# Shaping a minibinder against a Bacteroidota thioredoxin

Our target is a thiol-disulfide isomerase/thioredoxin from Bacteroidota.

Target sequence: MKLLTVLLFTMFATATPWLGDFDSAKKEAAEKHKLILINFSGSDWCGPCIRLRKEILETALFDAYAADHLVLVRADFPRQKKNQLSKEQTKLNEALADKYNPDGKFPYTLLVDANGKVLKTWDGFPNKTPEAFIADVSSTTGN

Starting binder: SLGFVEEFLKLLNEDESIEEAERLLEQYMRKYYRVKFGLRGLIMKLKEAPQSSEVKRELKELKRELKELERLHKEAIENYDEKMEKLEKAAQ

Predicted starting complex, target first:
Amino acid sequence: MKLLTVLLFTMFATATPWLGDFDSAKKEAAEKHKLILINFSGSDWCGPCIRLRKEILETALFDAYAADHLVLVRADFPRQKKNQLSKEQTKLNEALADKYNPDGKFPYTLLVDANGKVLKTWDGFPNKTPEAFIADVSSTTGN
Amino acid sequence: SLGFVEEFLKLLNEDESIEEAERLLEQYMRKYYRVKFGLRGLIMKLKEAPQSSEVKRELKELKRELKELERLHKEAIENYDEKMEKLEKAAQ
Repeated sequence: MKLLTVLLFTMFATATPWLGDFDSAKKEAAEKHKLILINFSGSDWCGPCIRLRKEILETALFDAYAADHLVLVRADFPRQKKNQLSKEQTKLNEALADKYNPDGKFPYTLLVDANGKVLKTWDGFPNKTPEAFIADVSSTTGN
Repeated sequence: SLGFVEEFLKLLNEDESIEEAERLLEQYMRKYYRVKFGLRGLIMKLKEAPQSSEVKRELKELKRELKELERLHKEAIENYDEKMEKLEKAAQ
């Protein structure tokens, strides 16, 4: 049945990427008239960061919303040797934190415009369903 | 000032709770990044005001604290990770 085939292709082909380069994200956001969601995470040590990722950011509902409305940026700060990022990516993440997360909050999530102006922030796990989080984001954008 | 690291080592030596060790490890990582990002911010302030004796003093204090956190990470937390990895392999 064609509906099942479409669902399978969608699951394999269309996950919205998380970018590591904020300058590239700003260019894409400007070109596509989207906002940018920035997520600071400790992927292998921060319990609430893992919860946010699994319960909200990795859901099909959030991915579909982000595909239409957001450019996604993640700055990860892992601790285990096996999870270390390249030196180049680590420097990008540190520079982004210097600008947007100087207090070292984890998780820390920001909605910014294509020029990098902060529109909204979430400190910690937002205590929301994916639907409620999307509504919170969309109410800020008017979308 | 690093009491949660000493508490972590104590749990490893006596009767550890994996959940409690992970809670203390998360507290450590939060402190590490608050100190590291605070240090980075003070370095930028010092570049703008090189003559500030207050910023220089705070910078020296945070540099020492960060070095101590990195040393304890190496001596304690990496050893914990190695033990847990060996236990996980032995259980397979």

Every structure and outcome we discuss is computed, and none comes from a binding measurement.

## The aromatic residues of helix 2

Let's begin with Phe37Leu, on the binder's second helix, where the phenylalanine rests against the target's Phe77, Ala97, Gly104 and Phe106. Predicted binding is weaker than for the starting design. Leucine keeps only the Ala97 contact, although binder Tyr33 gains a hydrogen bond to the backbone of target Pro78. It probably takes a broad ring to span this patch.

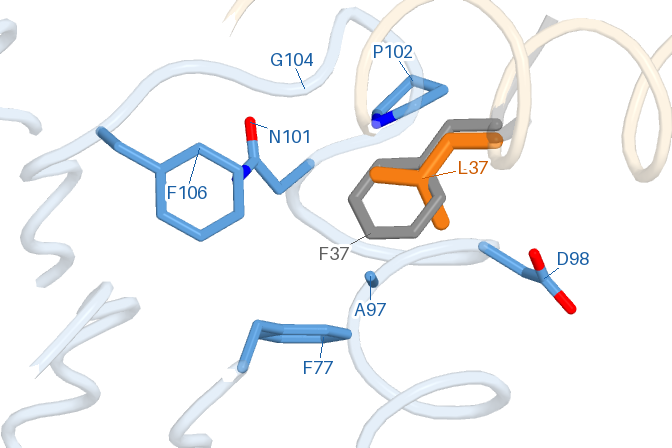
Phe37Leu, with the old side chain gray, the new one orange and target residues, including Phe77, Ala97 and Phe106, blue. Only one of the repeated predictions is pictured each time, with dashes for its possible hydrogen bonds; the discussion ignores those that don't recur across predictions.

One turn away, we try Tyr33Phe. The tyrosine sits among three target aromatics, Trp45, Phe77 and Phe106. Predicted binding is essentially unchanged, so the starting design remains the running best. Phenylalanine touches the same three residues, which suggests that the ring matters more than the hydroxyl.

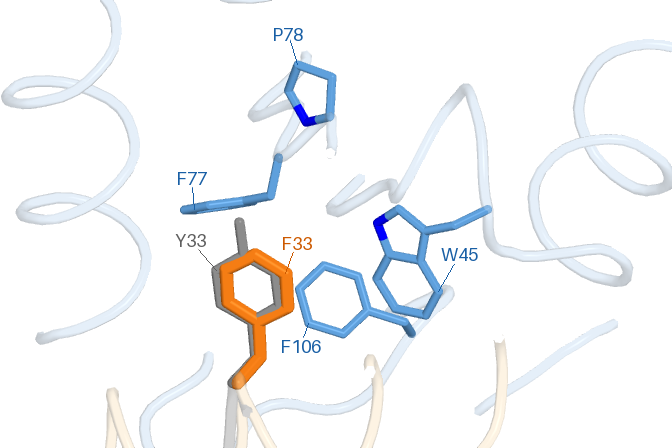
Tyr33Phe beside the target's Trp45, Phe77, Pro78 and Phe106.

## Helix 3 and the target's loops

Our next candidate is His73Tyr/Lys89Glu, both on helix 3. The histidine just grazes target Arg79, and the lysine has no lasting contact with the target. The pair makes little difference to predicted binding, and we set it aside. Tyr73 forms a hydrogen bond to the Arg79 backbone while Glu89 stays uninvolved, so an added hydrogen bond need not bring a gain.

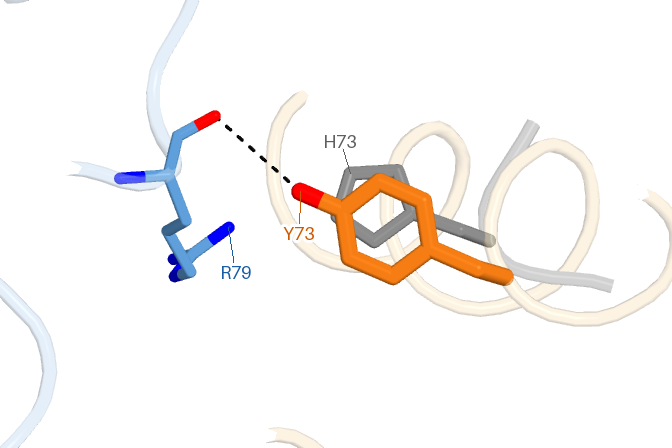
His73Tyr next to target Arg79.

On the same helix, consider Leu62Ala/Ile77Ser. The leucine makes no regular target contact, and the isoleucine only brushes target Arg79. Predicted binding is stronger, and this becomes the running best. Ala62 is still out of contact and Ser77 still only brushes Arg79, so the contacts don't explain the gain. We carry both mutations forward without crediting either alone.

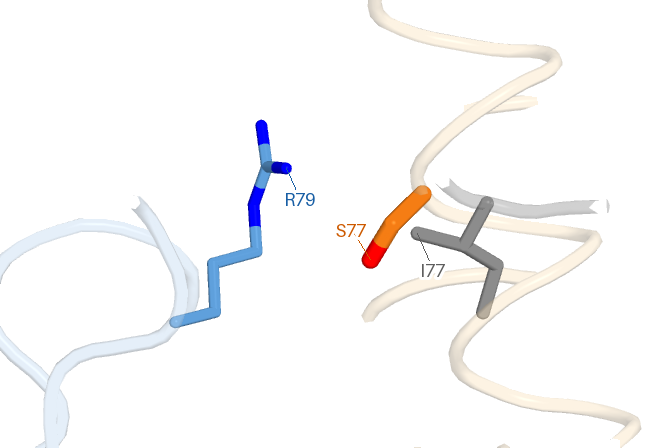
Ile77Ser and the target's Arg79.

Now take Asp81Trp, which replaces a helix 3 aspartate that forms a salt bridge with target Arg79. Here predicted binding is far weaker. The tryptophan lies against target Gln80 and the salt bridge is gone. Binder Leu25 also shifts from target Arg79 to Trp45, and binder Glu26 loses target Cys46. The bulky ring may be unsettling the neighboring contacts.

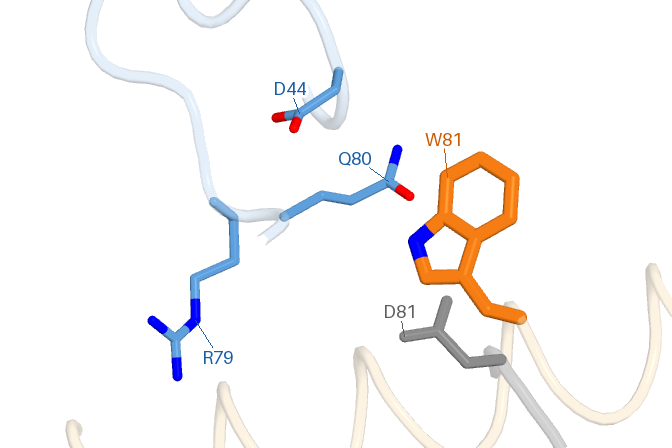
Asp81Trp with target Asp44, Arg79 and Gln80.

Glu26Ser/Asp81Pro changes that same aspartate along with a helix 2 glutamate, which touches target Trp45 and Cys46 and hydrogen-bonds to the Gly47 backbone. Predicted binding holds about level, and the running best stays. Ser26 hardly reaches Trp45 and Pro81 has no stable partner, but binder Tyr80 now leans on target Arg79. That may compensate, and in this combination neither acid is indispensable.

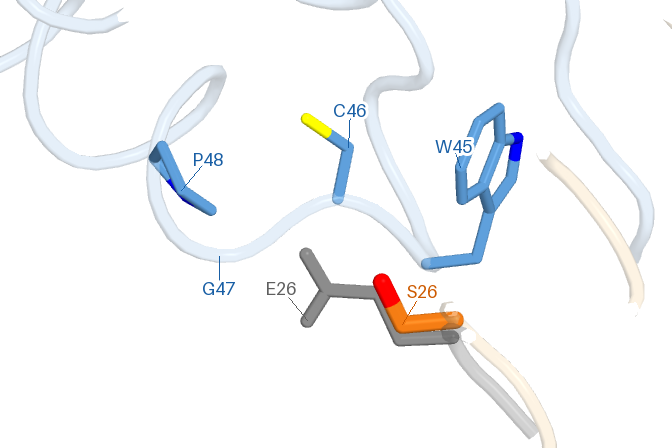
Glu26Ser facing target Trp45, Cys46, Gly47 and Pro48.

Next comes Arg30Gln/Ser77Val. The arginine, on helix 2, lies against target Trp45 and hydrogen-bonds to the backbone of target Phe106, while the serine skims target Arg79. This candidate is predicted to bind more weakly. Yet Gln30 keeps both interactions and Val77 still skims Arg79, so the contacts reveal neither the reason nor which mutation is responsible.

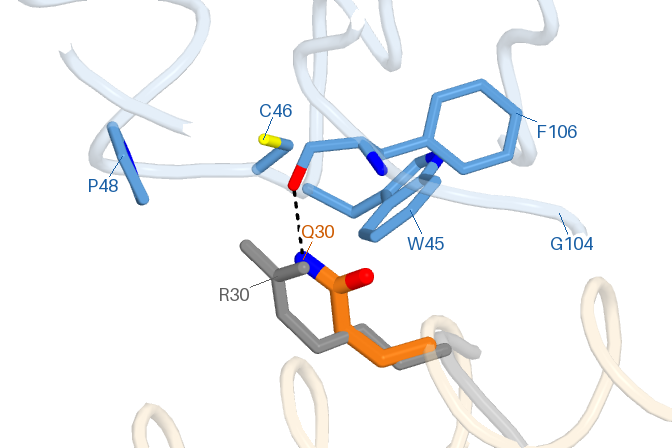
Arg30Gln near target Trp45, Cys46 and Phe106.

With Asp81Leu, we again replace the salt-bridge partner of target Arg79. The result is weaker predicted binding. Leucine finds no lasting contact, although binder His73 settles against Arg79. Since proline was tolerated in the earlier pair, the lost charge may be only part of the cost, with a large hydrophobic group also suiting this polar spot poorly.

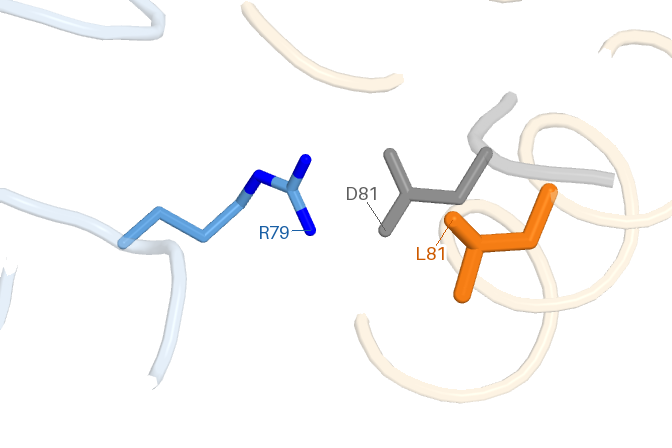
Asp81Leu opposite target Arg79.

## Helix 2 and the surface from Ala97 to Phe106

Let's turn to Arg30Val/Phe37Tyr. In the running best, the arginine contacts target Trp45 and the Phe106 backbone, and the phenylalanine touches target Phe77, Ala97, Pro102, Gly104 and Phe106. Predicted binding is much weaker. Val30 keeps Trp45 but loses the hydrogen bond, while Tyr37 keeps only Phe77, Ala97 and Pro102. From this candidate alone, we can't divide the blame.

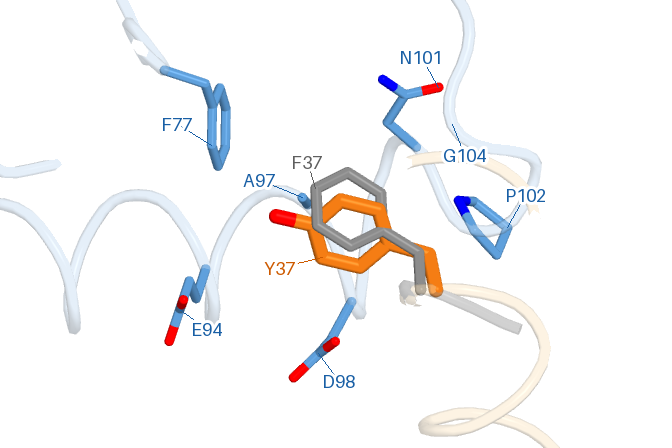
Phe37Tyr, made together with Arg30Val, beside target Phe77, Ala97 and Pro102.

What about Phe37Tyr alone, starting from the same ring and its five target neighbors? Predicted binding comes out stronger, and Tyr37 joins the running best. It touches target Ala97, Asp98 and Gly104, and its hydroxyl plausibly suits this partly polar surface. Elsewhere, binder Ser77 gains a backbone hydrogen bond with target Arg79 and binder Tyr80 rests on that arginine, while binder Glu26 and Arg30 leave target Trp45.

The previous candidate differs from this one only by Arg30Val, so valine is the costly change, at least alongside Tyr37. Perhaps it is too short to reach target Phe106, and its branching is also unfavorable in a helix.

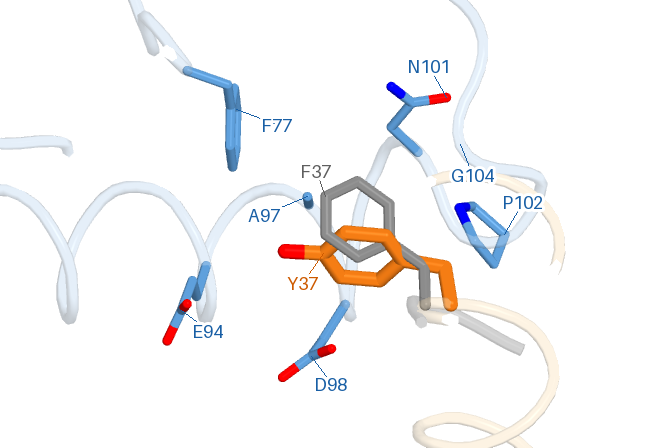
Phe37Tyr alone, with target residues including Ala97, Asp98 and Gly104.

## Helix 2 against Arg79 and Trp45

Moving along helix 2, we reach Leu25Ala, at a leucine that rests against target Arg79. Binding is predicted to be far weaker. Alanine makes no dependable contact, and binder Tyr37 loses target Asp98, although binder Glu26 and Arg30 regain target Trp45. An arginine offers a hydrocarbon stem as well as a charge, and a methyl group is probably too small to cover it.

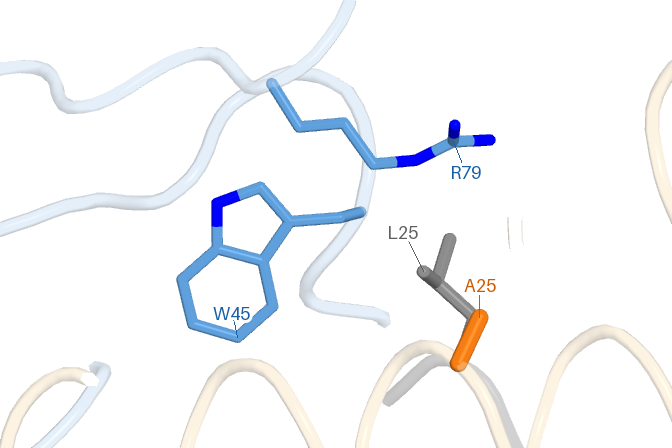
Leu25Ala by target Trp45 and Arg79.

Leu25Lys/Glu26Arg replaces that leucine and the glutamate that meets target Cys46 and the Gly47 backbone. Predicted binding is much weaker than for the running best. The binder docks differently, with Lys25 making no persistent contact and Arg26 lying against target Pro102. Added positive charge near target Arg79 may be unfavorable, though we can't separate the two mutations.

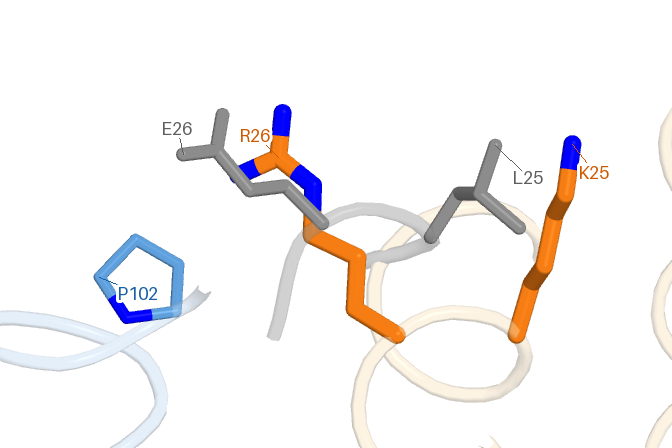
Leu25Lys/Glu26Arg with target Pro102, the old binder superimposed on the new pose.

Now we try Leu25Ile, again changing the side chain that lies on target Arg79. There is no appreciable change in predicted binding, so we keep leucine. Isoleucine maintains the contact, suggesting that sufficient hydrophobic bulk counts for more here than exact shape.

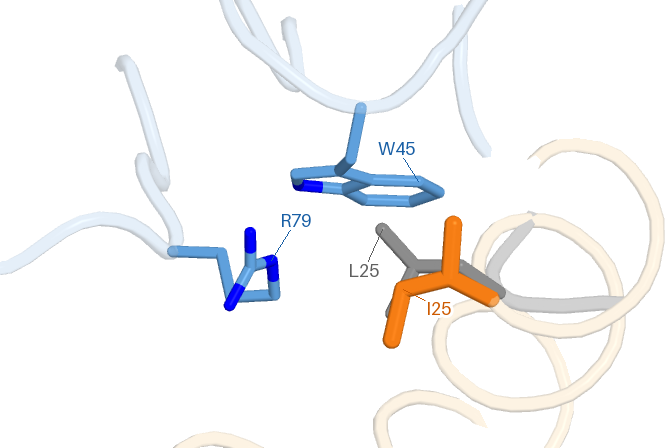
Leu25Ile alongside target Trp45 and Arg79.

A turn further on is Met29Ile, where the methionine spans target Trp45 and Arg79. Predicted binding stays about the same, and methionine is retained. Isoleucine reaches both partners, so it seems able to fill the same space. Binder Glu26 and Arg30 regain Trp45 while binder Ser77 loses its hold on Arg79, shifts that may offset each other.

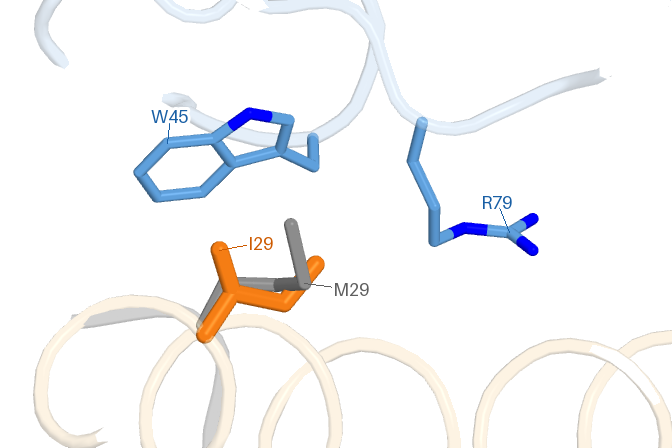
Met29Ile with the target's Trp45 and Arg79.

Met29Gly/Lys36Arg changes that bridging methionine and a helix 2 lysine that forms a salt bridge with target Glu94. This time predicted binding is far weaker. No reliable arrangement of the complex emerges, so we have no new contacts to read. Glycine removes the side chain and tends to destabilize helices, making it a plausible cause, but Arg36 is not tested separately.

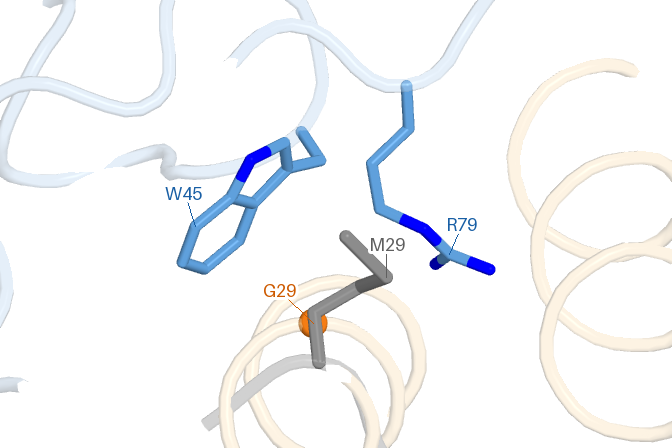
Met29Gly shown with target Trp45 and Arg79.

## Helix 2 around Trp45 and Phe106

Consider Leu25Phe/Arg30Tyr. The leucine covers target Arg79, and the arginine hydrogen-bonds to the backbone of target Phe106. Predicted binding is comparable to that of the running best, which we keep. Phe25 still covers Arg79, though binder Ser77 loses its contacts there, and Tyr30 lies against target Trp45, Cys46 and Phe106. This wider packing may stand in for the missing hydrogen bond.

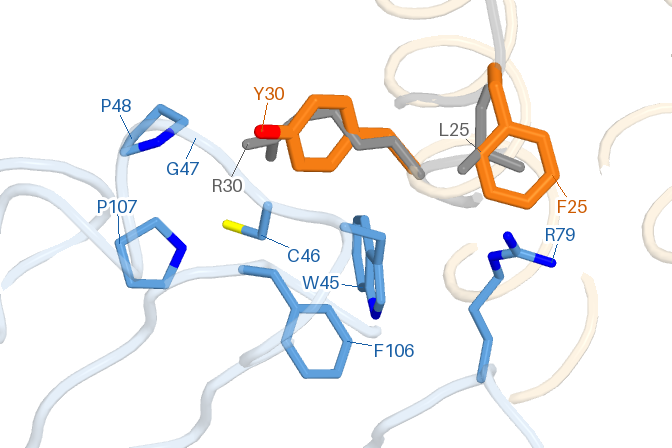
Leu25Phe/Arg30Tyr among target Trp45, Cys46, Arg79 and Phe106.

In Tyr33Trp/Arg34Tyr, we change the ring that meets target Trp45, Phe77 and Phe106, plus an arginine that only grazes target Asp103 and Gly104. Predicted binding scarcely moves, and neither mutation is kept. Both new residues have their predecessors' partners, and binder Tyr37 adds a hydrogen bond to the backbone of target Glu94. Position 33 appears to accept a range of aromatic rings.

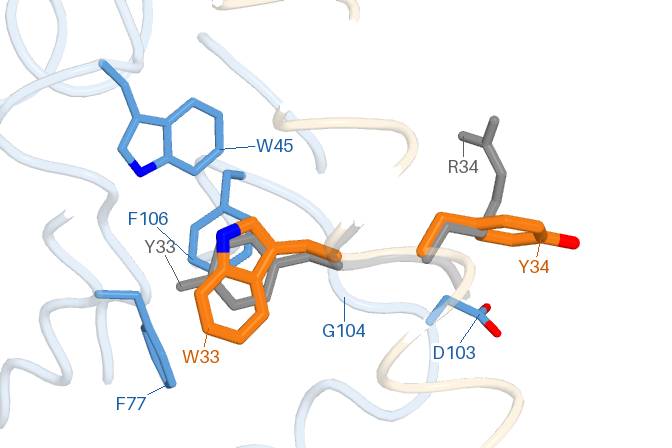
Tyr33Trp/Arg34Tyr with target Trp45, Phe77, Asp103, Gly104 and Phe106.

## The interface as a whole

The best design overall carries Phe37Tyr/Leu62Ala/Ile77Ser. Its predicted binding is far stronger than the starting design's, and its interface is modelled with confidence.

Its sequence: SLGFVEEFLKLLNEDESIEEAERLLEQYMRKYYRVKYGLRGLIMKLKEAPQSSEVKRELKEAKRELKELERLHKEASENYDEKMEKLEKAAQ

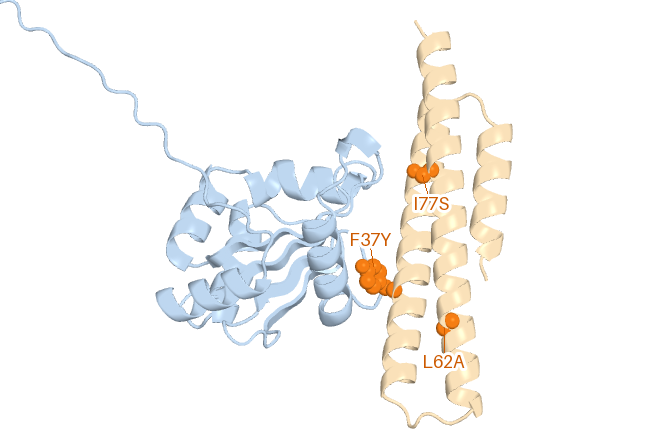
The whole complex, with the target pale blue, the binder pale orange and the side chains that differ from the start as orange spheres.

So what does this target want? The predictions favor a helix with a hydrophobic face toward the target's Trp45, Phe77, Arg79 and Phe106. On the binder, that means a sizeable nonpolar residue at 25, methionine or isoleucine at 29, an aromatic ring at 33, and tyrosine ahead of phenylalanine at 37. At 30, arginine serves well, and tyrosine is tolerated alongside Phe25.

Around that face, the favored model pairs binder Lys36, Arg40 and Asp81 with target Glu94, Asp98 and Arg79, respectively, though only Asp81 is varied alone. Binder Ser77 and Tyr80 also meet target Arg79, and binder Glu26 reaches the backbone of target Gly47.

The predictions disfavor alanine at binder position 25, valine at 30, leucine at 37 and bulky hydrophobic residues at 81. They also argue against paired positive charges at 25 and 26, and against the combinations Met29Gly/Lys36Arg and Arg30Gln/Ser77Val.